# A minibinder against a bacterial toxin-antitoxin translational repressor

The starting design is an 84-residue minibinder with four β-strands and a helix, and it has no well-defined position on its target. That target is a bacterial protein, the cytotoxic translational repressor of a toxin-antitoxin stability system.

Target sequence: MSPEPYQVELSPAAQRQLAKLPLEEQARLGLAIKPLATDLRPQGSKKLKGQANTYRLRVGKYRILYDVYDRVLWVLILKVGHRKEVYRGESISKSLRDLIERKLVK

Starting design: EKTIDDIDLNFVLEFKKDDTIRFNFYAKDGSFLEVKIDKKGNVKVAAHSPKAGSSVSFSKEAVKEAEEKAKKLYEERKKEYFNQ

Here is the predicted structure of the unmutated complex.
Amino acid sequence: MSPEPYQVELSPAAQRQLAKLPLEEQARLGLAIKPLATDLRPQGSKKLKGQANTYRLRVGKYRILYDVYDRVLWVLILKVGHRKEVYRGESISKSLRDLIERKLVK
Amino acid sequence: EKTIDDIDLNFVLEFKKDDTIRFNFYAKDGSFLEVKIDKKGNVKVAAHSPKAGSSVSFSKEAVKEAEEKAKKLYEERKKEYFNQ
Repeated sequence: MSPEPYQVELSPAAQRQLAKLPLEEQARLGLAIKPLATDLRPQGSKKLKGQANTYRLRVGKYRILYDVYDRVLWVLILKVGHRKEVYRGESISKSLRDLIERKLVK
Repeated sequence: EKTIDDIDLNFVLEFKKDDTIRFNFYAKDGSFLEVKIDKKGNVKVAAHSPKAGSSVSFSKEAVKEAEEKAKKLYEERKKEYFNQ
């Protein structure tokens, strides 16, 4: 595991999903996201079956879905939501695809 | 009163809504500075406590540093968010 910190970025979907939560939950989830820059697989994380790079991190009744891109030292937060809802809408949007492409083409 | 040492300028949550981008900078207790920058570049800063009915203040230096960081990020993000 690299000692250099990864850049952690929220996808547009994750931004909207986090912004809808009460401020206390936004803060709690933000504080759970921050350590991903230095510990990509913290306690409470699990790799999702059928996904190449996707993990989920449990924070109370919420889940944080994130992709890890080791080659560019980047963690992309894909979704944030209640465990019953966070797995809906599985396709990656065009804008998210464009973001990923710009990051990886360097 | 929160100071620059209480917030992590290297960790910011960004939110785009309509013609504004919001940048939240968090202290360990969940208090945060919100820097809103609109499409025209107007800046507004607010301090928020995560506890209902509570208030929080941040030092002038913490506010200045958060605002400077947010303005830098805004310049990097506005091309993507506003199709400039």

All structures and binding outcomes here come from prediction, and none has been measured. Each step makes one or more substitutions in the current lead, the best design so far, and is judged against it. The starting design is the first lead.

## 1. E14F/Y26F

Against the target, E14F/Y26F makes for a binder predicted to be about as good as the start. The binder's first strand trades a carboxylate for an aromatic ring, and its second loses a tyrosine hydroxyl. Neither design docks reliably, and this comparison cannot distinguish two neutral substitutions from two that cancel. The pair is not kept.

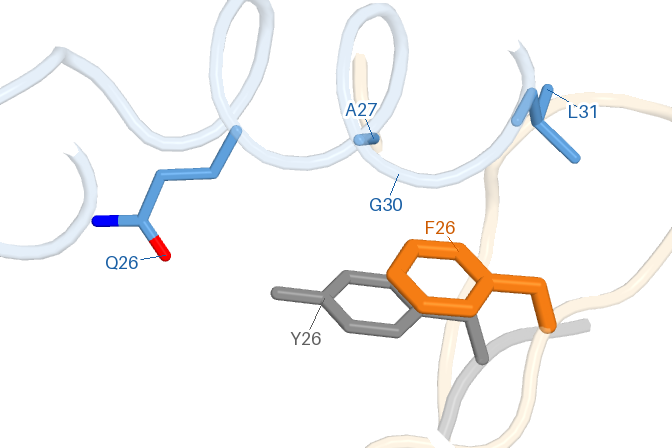
Y26F, with the old side chain in gray, the new one in orange, and target Gln26, Ala27, Gly30 and Leu31 in blue. In every panel, a dashed line is a polar contact in that particular model; the discussion ignores those that don't recur across predictions.

## 2. D8H/P50R

Within the binder, D8H/P50R decreases predicted affinity for the target. One loop loses a negative charge, while another exchanges a rigid proline for a flexible, positive arginine. Charge or loop shape could be responsible, but there are no dependable contacts to decide between them.

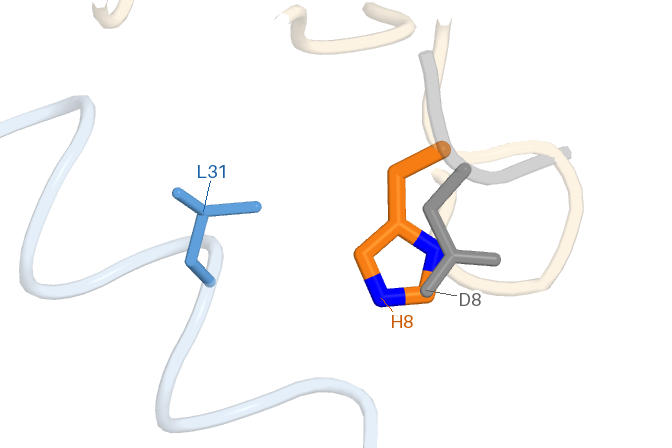
D8H near target Leu31, with the old binder laid onto the new pose.

## 3. K16M/F32L

As for K16M/F32L, the variant is expected to bind much like the current lead. Methionine removes a charge from the first strand while retaining a long side chain, and leucine keeps the third-strand position hydrophobic without a ring. The binder's placement remains uncertain, and neither substitution is retained.

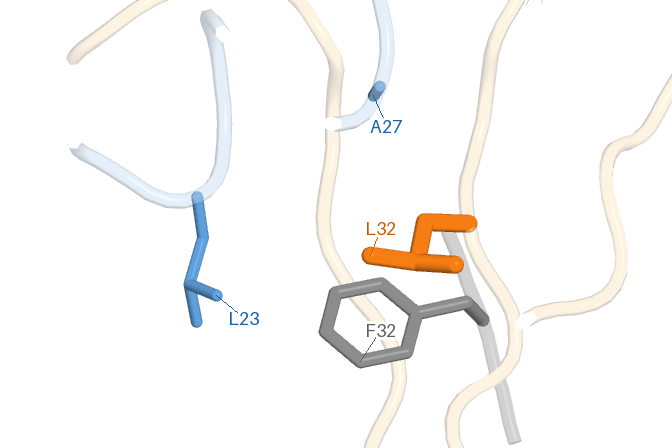
F32L with target Leu23 and Ala27.

## 4. F11R

Following F11R, the binder is predicted to hold the target less tightly. Binder Phe11 lies in the loop preceding the first strand, and arginine replaces its nonpolar ring with a charged group that is costly to bury. The result suggests that hydrophobic surface is useful here, although neither model locates it with confidence.

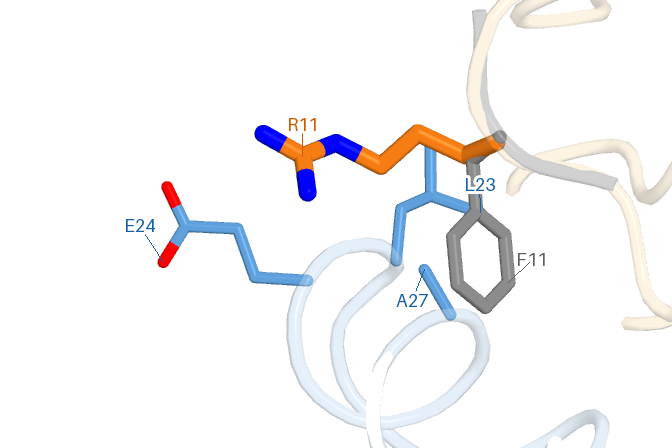
F11R near target Leu23, Glu24 and Ala27, with the old binder laid onto the new pose.

## 5. F11K

If F11K is engineered into the binder, the target is expected to find it a looser partner. The docking is again unresolved. Lysine and arginine present their positive charges differently, yet both fare worse than phenylalanine, which points to what they share: loss of the ring and gain of a charge.

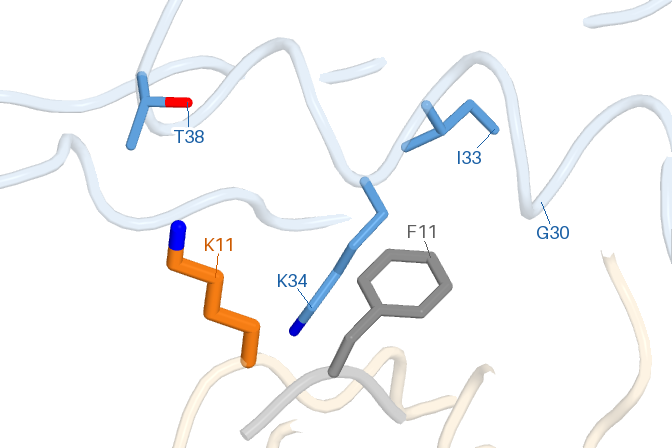
F11K with target Gly30, Ile33, Lys34 and Thr38.

## 6. L13Y

Against the target, L13Y makes for a worse binder in the prediction. A branched aliphatic side chain on the first strand becomes a larger ring with a polar tip. Its bulk or its hydroxyl may be hard to accommodate, but no trustworthy contacts show which.

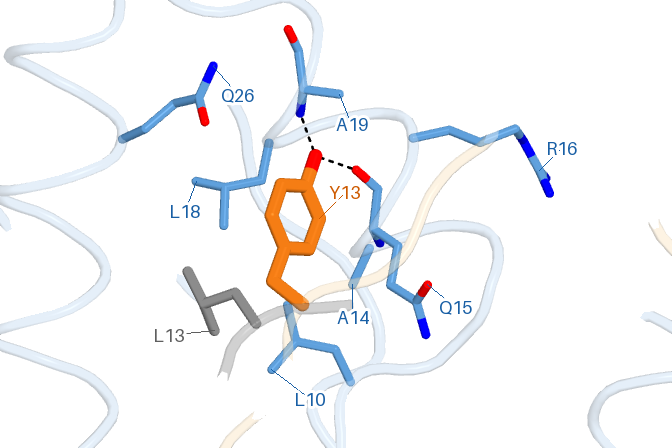
L13Y with target residues including Leu10, Gln15, Leu18 and Gln26.

## 7. F11R/F15T

The F11R/F15T change lowers the binder's computed affinity. It removes two aromatic rings, one from the loop and one from the first strand, and the complex stays poorly defined. Since F11R is unfavorable alone, the effect of the small, polar threonine cannot be separated out.

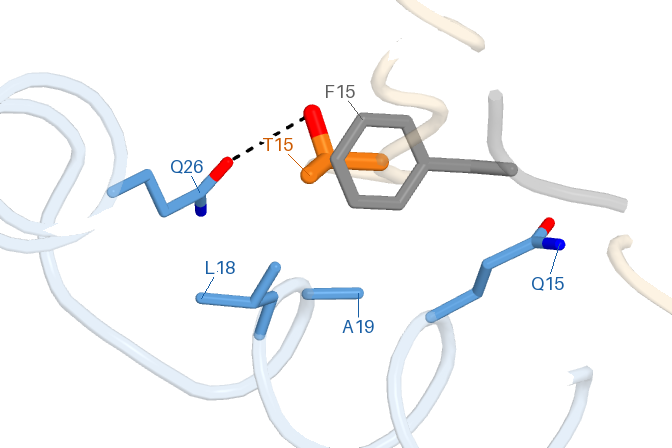
F15T with target Gln15, Leu18, Ala19 and Gln26.

## 8. D8Q/F15Y

With D8Q/F15Y, modelled binding is looser. Glutamine neutralizes the binder's loop aspartate, and tyrosine adds a hydroxyl to a first-strand ring. Both variants lacking binder Asp8 have now fared worse, but each carries a second substitution and neither docks convincingly, so the value of that charge is only a possibility.

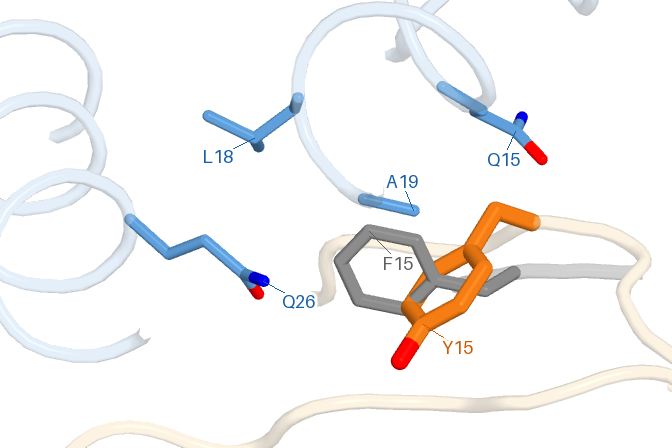
F15Y with target Gln15, Leu18, Ala19 and Gln26.

## 9. Y81W

Following Y81W, the binder is predicted to bind about as tightly as the current lead. The tryptophan sits in the binder's helix and makes no persistent contact with the target, which plausibly explains why a larger ring brings no benefit. It is not carried forward.

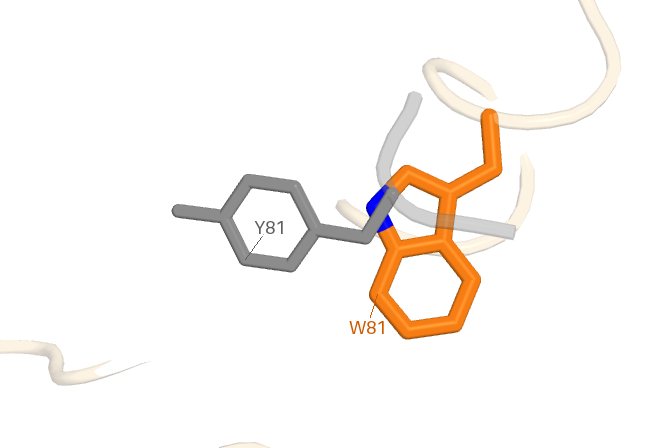
Y81W, with the old binder laid onto the new pose and no target residue close enough to draw.

## 10. F32Y

If F32Y is introduced, the target is predicted to find the binder a weaker partner. The only addition is a hydroxyl on a third-strand ring. Such a group is costly if it leaves water without finding a hydrogen bond, though the uncertain docking cannot confirm that explanation.

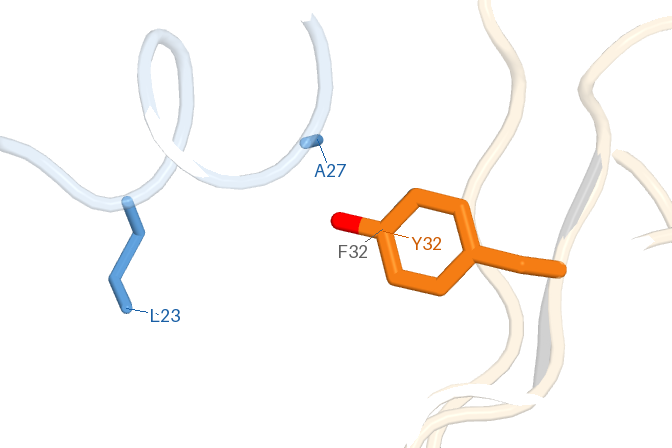
F32Y near target Leu23 and Ala27, with the old binder laid onto the new pose.

## 11. L13Y/G30V

Against the target, L13Y/G30V makes for poorer predicted binding. The first-strand tyrosine, already unfavorable alone, is joined by a β-branched valine in place of the binder's third-strand glycine. Valine does not rescue it, and no reliable contacts reveal more. The starting design remains the current lead.

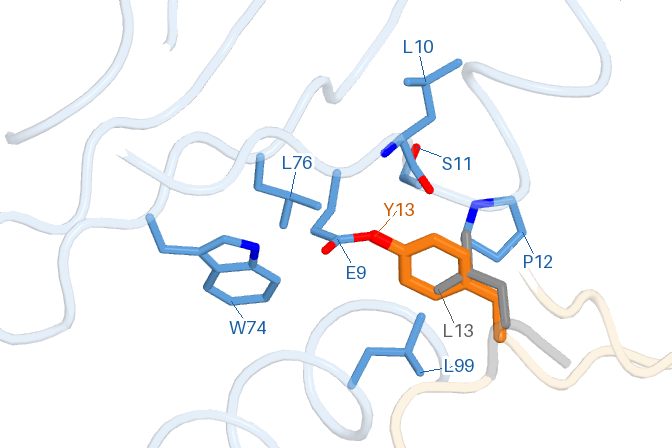
L13Y near target residues including Glu9, Leu10, Pro12 and Trp74, with the old binder laid onto the new pose.

## 12. E14N

Within the binder, E14N increases predicted affinity, and this variant becomes the current lead. The complex now has a defined geometry, in which binder Leu13 rests against target Leu10 and Ile33, and binder Tyr26 against target Ala27 and Gly30.

The new first-strand Asn14 only grazes target Leu10 and Gln15, so its own contacts do not explain the gain. Removing the charge or shortening the side chain may help indirectly.

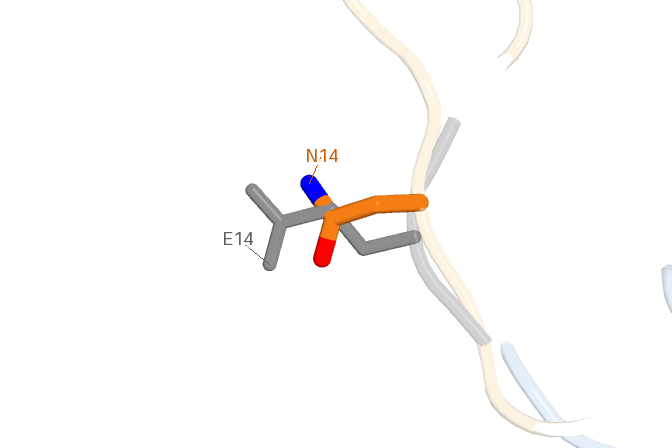
E14N, with no target residue close enough to draw.

## 13. H48K

In the case of H48K, the binder is expected to grip the target more loosely. Its fourth-strand His48 lies against target Leu23, whereas lysine hardly reaches that residue. A flat imidazole probably covers leucine better than a flexible, charged chain does.

The effect also spreads. Binder Pro50 gains contact with target Ala27, but target Gln26 loses its hydrogen bonds with binder Asn24 and Tyr26 and its packing with binder Phe32. Histidine stays.

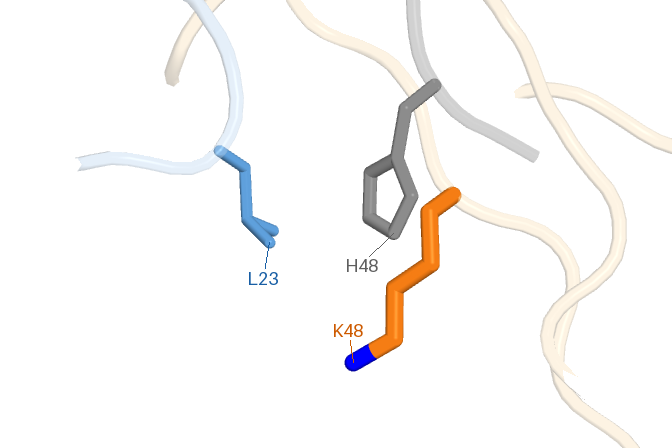
H48K with target Leu23.

## 14. Y26N

Following Y26N, the binder is predicted to bind far less tightly. In the current lead, binder Tyr26 covers target Ala27 and Gly30 and forms a hydrogen bond to the backbone of target Gln26. With asparagine, the defined docking disappears. Alanine and glycine leave a shallow patch on a helix that suits a broad ring, and a short amide probably cannot fill it.

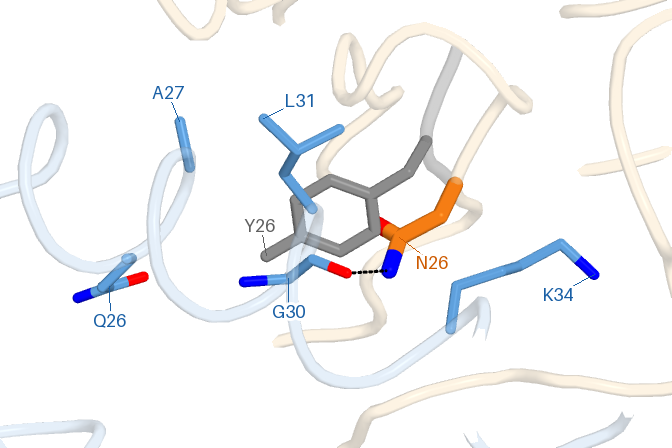
Y26N with target Gln26, Ala27, Gly30, Leu31 and Lys34.

## 15. N14E/Y26F

If N14E/Y26F is engineered into the binder, the target is expected to find it a tighter partner. Binder Glu14, like the asparagine, only brushes target Leu10 and Gln15. Binder Phe26 still covers target Gly30, but gives up the tyrosine's hydrogen bond and its packing against target Ala27.

Elsewhere, binder Phe15 gains contact with target Leu10, and binder Lys16 forms a backbone hydrogen bond to target Gln15. Binder Lys17 loses its hydrogen bond to the backbone of target Ala19, while target Gln26 loses a hydrogen bond with binder Asn24 and packing with binder Phe32.

This variant becomes the current lead. It differs from the start only by Y26F, so removing the hydroxyl is enough for the gain over that design, perhaps by letting the first strand seat better. By inference, E14F offsets this benefit in step 1.

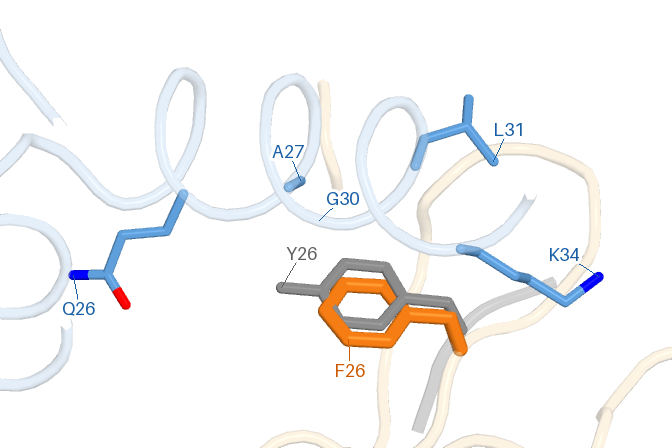
Y26F with target Gln26, Ala27, Gly30, Leu31 and Lys34.

## 16. L13F/P50H

Against the target, L13F/P50H makes for a far worse predicted binder, with no settled placement. Beforehand, binder Leu13 fits against target Leu10 and Ile33, while the binder's loop residue Pro50 skims target Glu24 and Ala27. Crowding by a ring at position 13 would agree with the L13Y result, but the histidine may also contribute. Neither is kept.

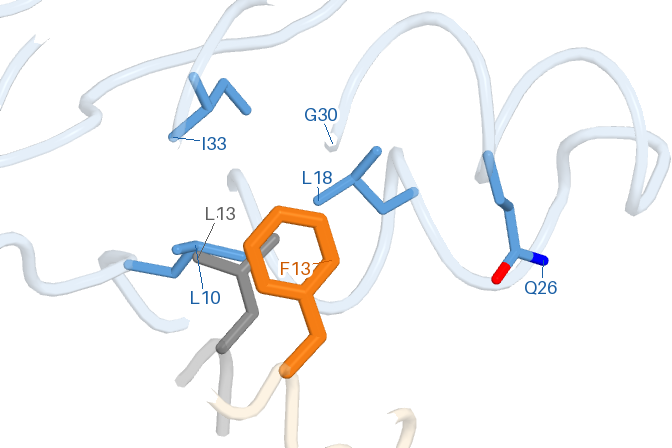
L13F with target Leu10, Leu18, Gln26, Gly30 and Ile33.

## 17. G30I

The G30I change sharply decreases computed affinity. The binder's Gly30 makes glancing contact with target Ala27 and Leu31, and with isoleucine the complex loses its definition. A branched side chain may obstruct the approach to the target helix, or strain a backbone shape that glycine adopts easily. The current lead keeps its glycine.

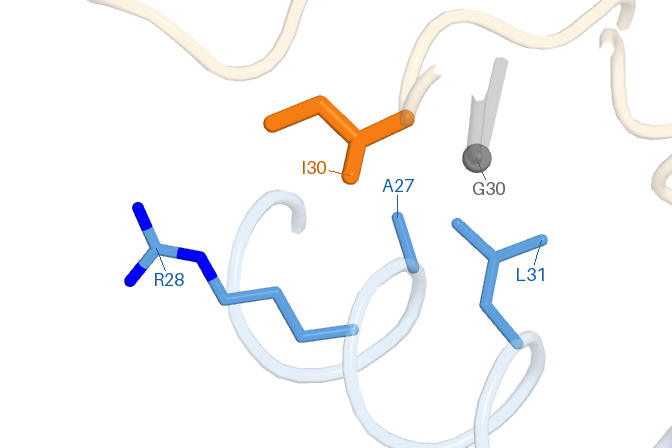
G30I with target Ala27, Arg28 and Leu31.

## 18. P50A

As for P50A, the variant is predicted to bind more tightly, and it becomes the current lead. Alanine, like proline, has only marginal contact with target Glu24 and Ala27. The difference appears at binder Phe32, which regains its packing against target Gln26. Releasing the proline's backbone constraint may allow the loop and nearby strands to settle against the helix.

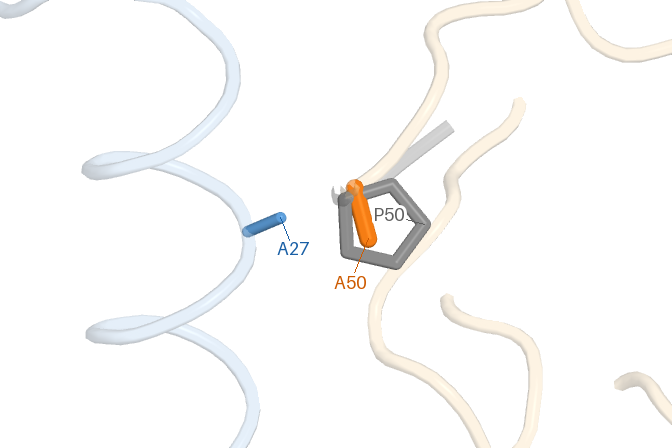
P50A with target Ala27.

## 19. F26Y

Following F26Y, the binder is expected to bind far less tightly. Binder Phe26 lies on target Gly30, and restoring the hydroxyl leaves no reliable docking. Tyrosine does dock in the Asn14 design of step 12, so the hydroxyl seems to carry a cost that depends on its surroundings, perhaps through crowding or lost hydration. Phenylalanine is retained.

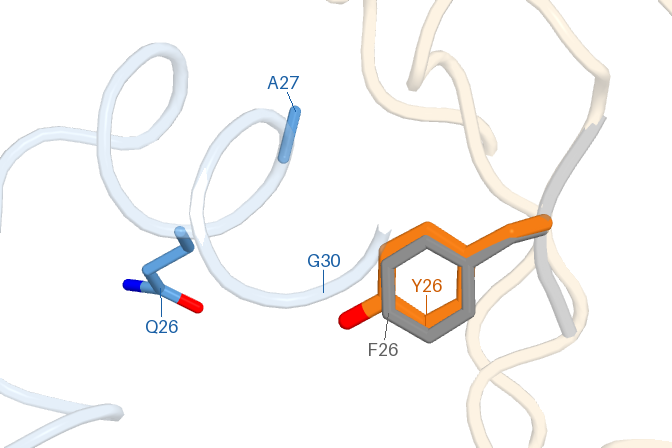
F26Y with target Gln26, Ala27 and Gly30.

## What the target wants from a binder

The best design of the series is that of step 18. It carries Y26F/P50A and is predicted to bind far better than the start, with a well-defined interface.

Final design: EKTIDDIDLNFVLEFKKDDTIRFNFFAKDGSFLEVKIDKKGNVKVAAHSAKAGSSVSFSKEAVKEAEEKAKKLYEERKKEYFNQ

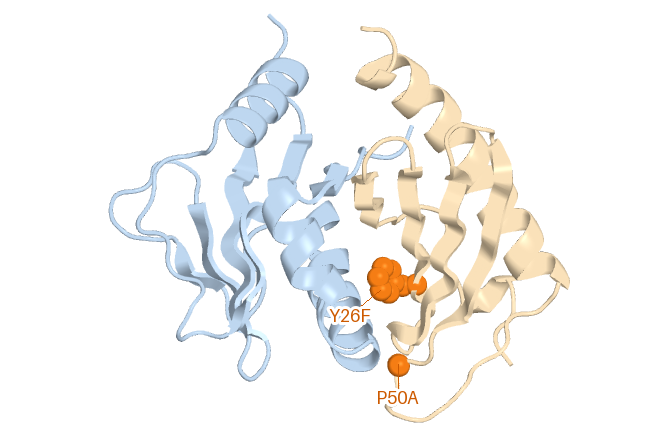
The whole final complex, with the target in pale blue, the binder in pale orange, and the side chains changed by Y26F/P50A as orange spheres.

The predictions favor a largely hydrophobic face spanning the target's helices and an adjacent strand. Binder Phe11 meets target Val8, Ile33 and Lys34, binder Leu13 meets target Leu10 and Ile33, and binder Phe15 covers target Leu10, Gln15, Leu18 and Ala19. Further across the sheet, binder Phe26 lies over target Gly30, binder Phe32 against target Gln26 and Ala27, and binder His48 against target Leu23.

Binder Asp8 adds a salt bridge to target Lys34, binder Lys16 a backbone hydrogen bond to target Gln15, and binder Ala52 packing against target Glu24. No single substitution tests these three or binder Phe15, so their roles rest mainly on the modelled contacts.

On the binder, the predictions favor phenylalanine at 11, 26 and 32, leucine at 13, histidine at 48, glycine at 30 and alanine at 50. They disfavor positive side chains at 11, lysine at 48, added bulk at 13 or 30, a short amide at 26, and ring hydroxyls at 26 or 32. On this surface, they tend to prefer a closely fitting nonpolar side chain, even at the price of a hydrogen bond.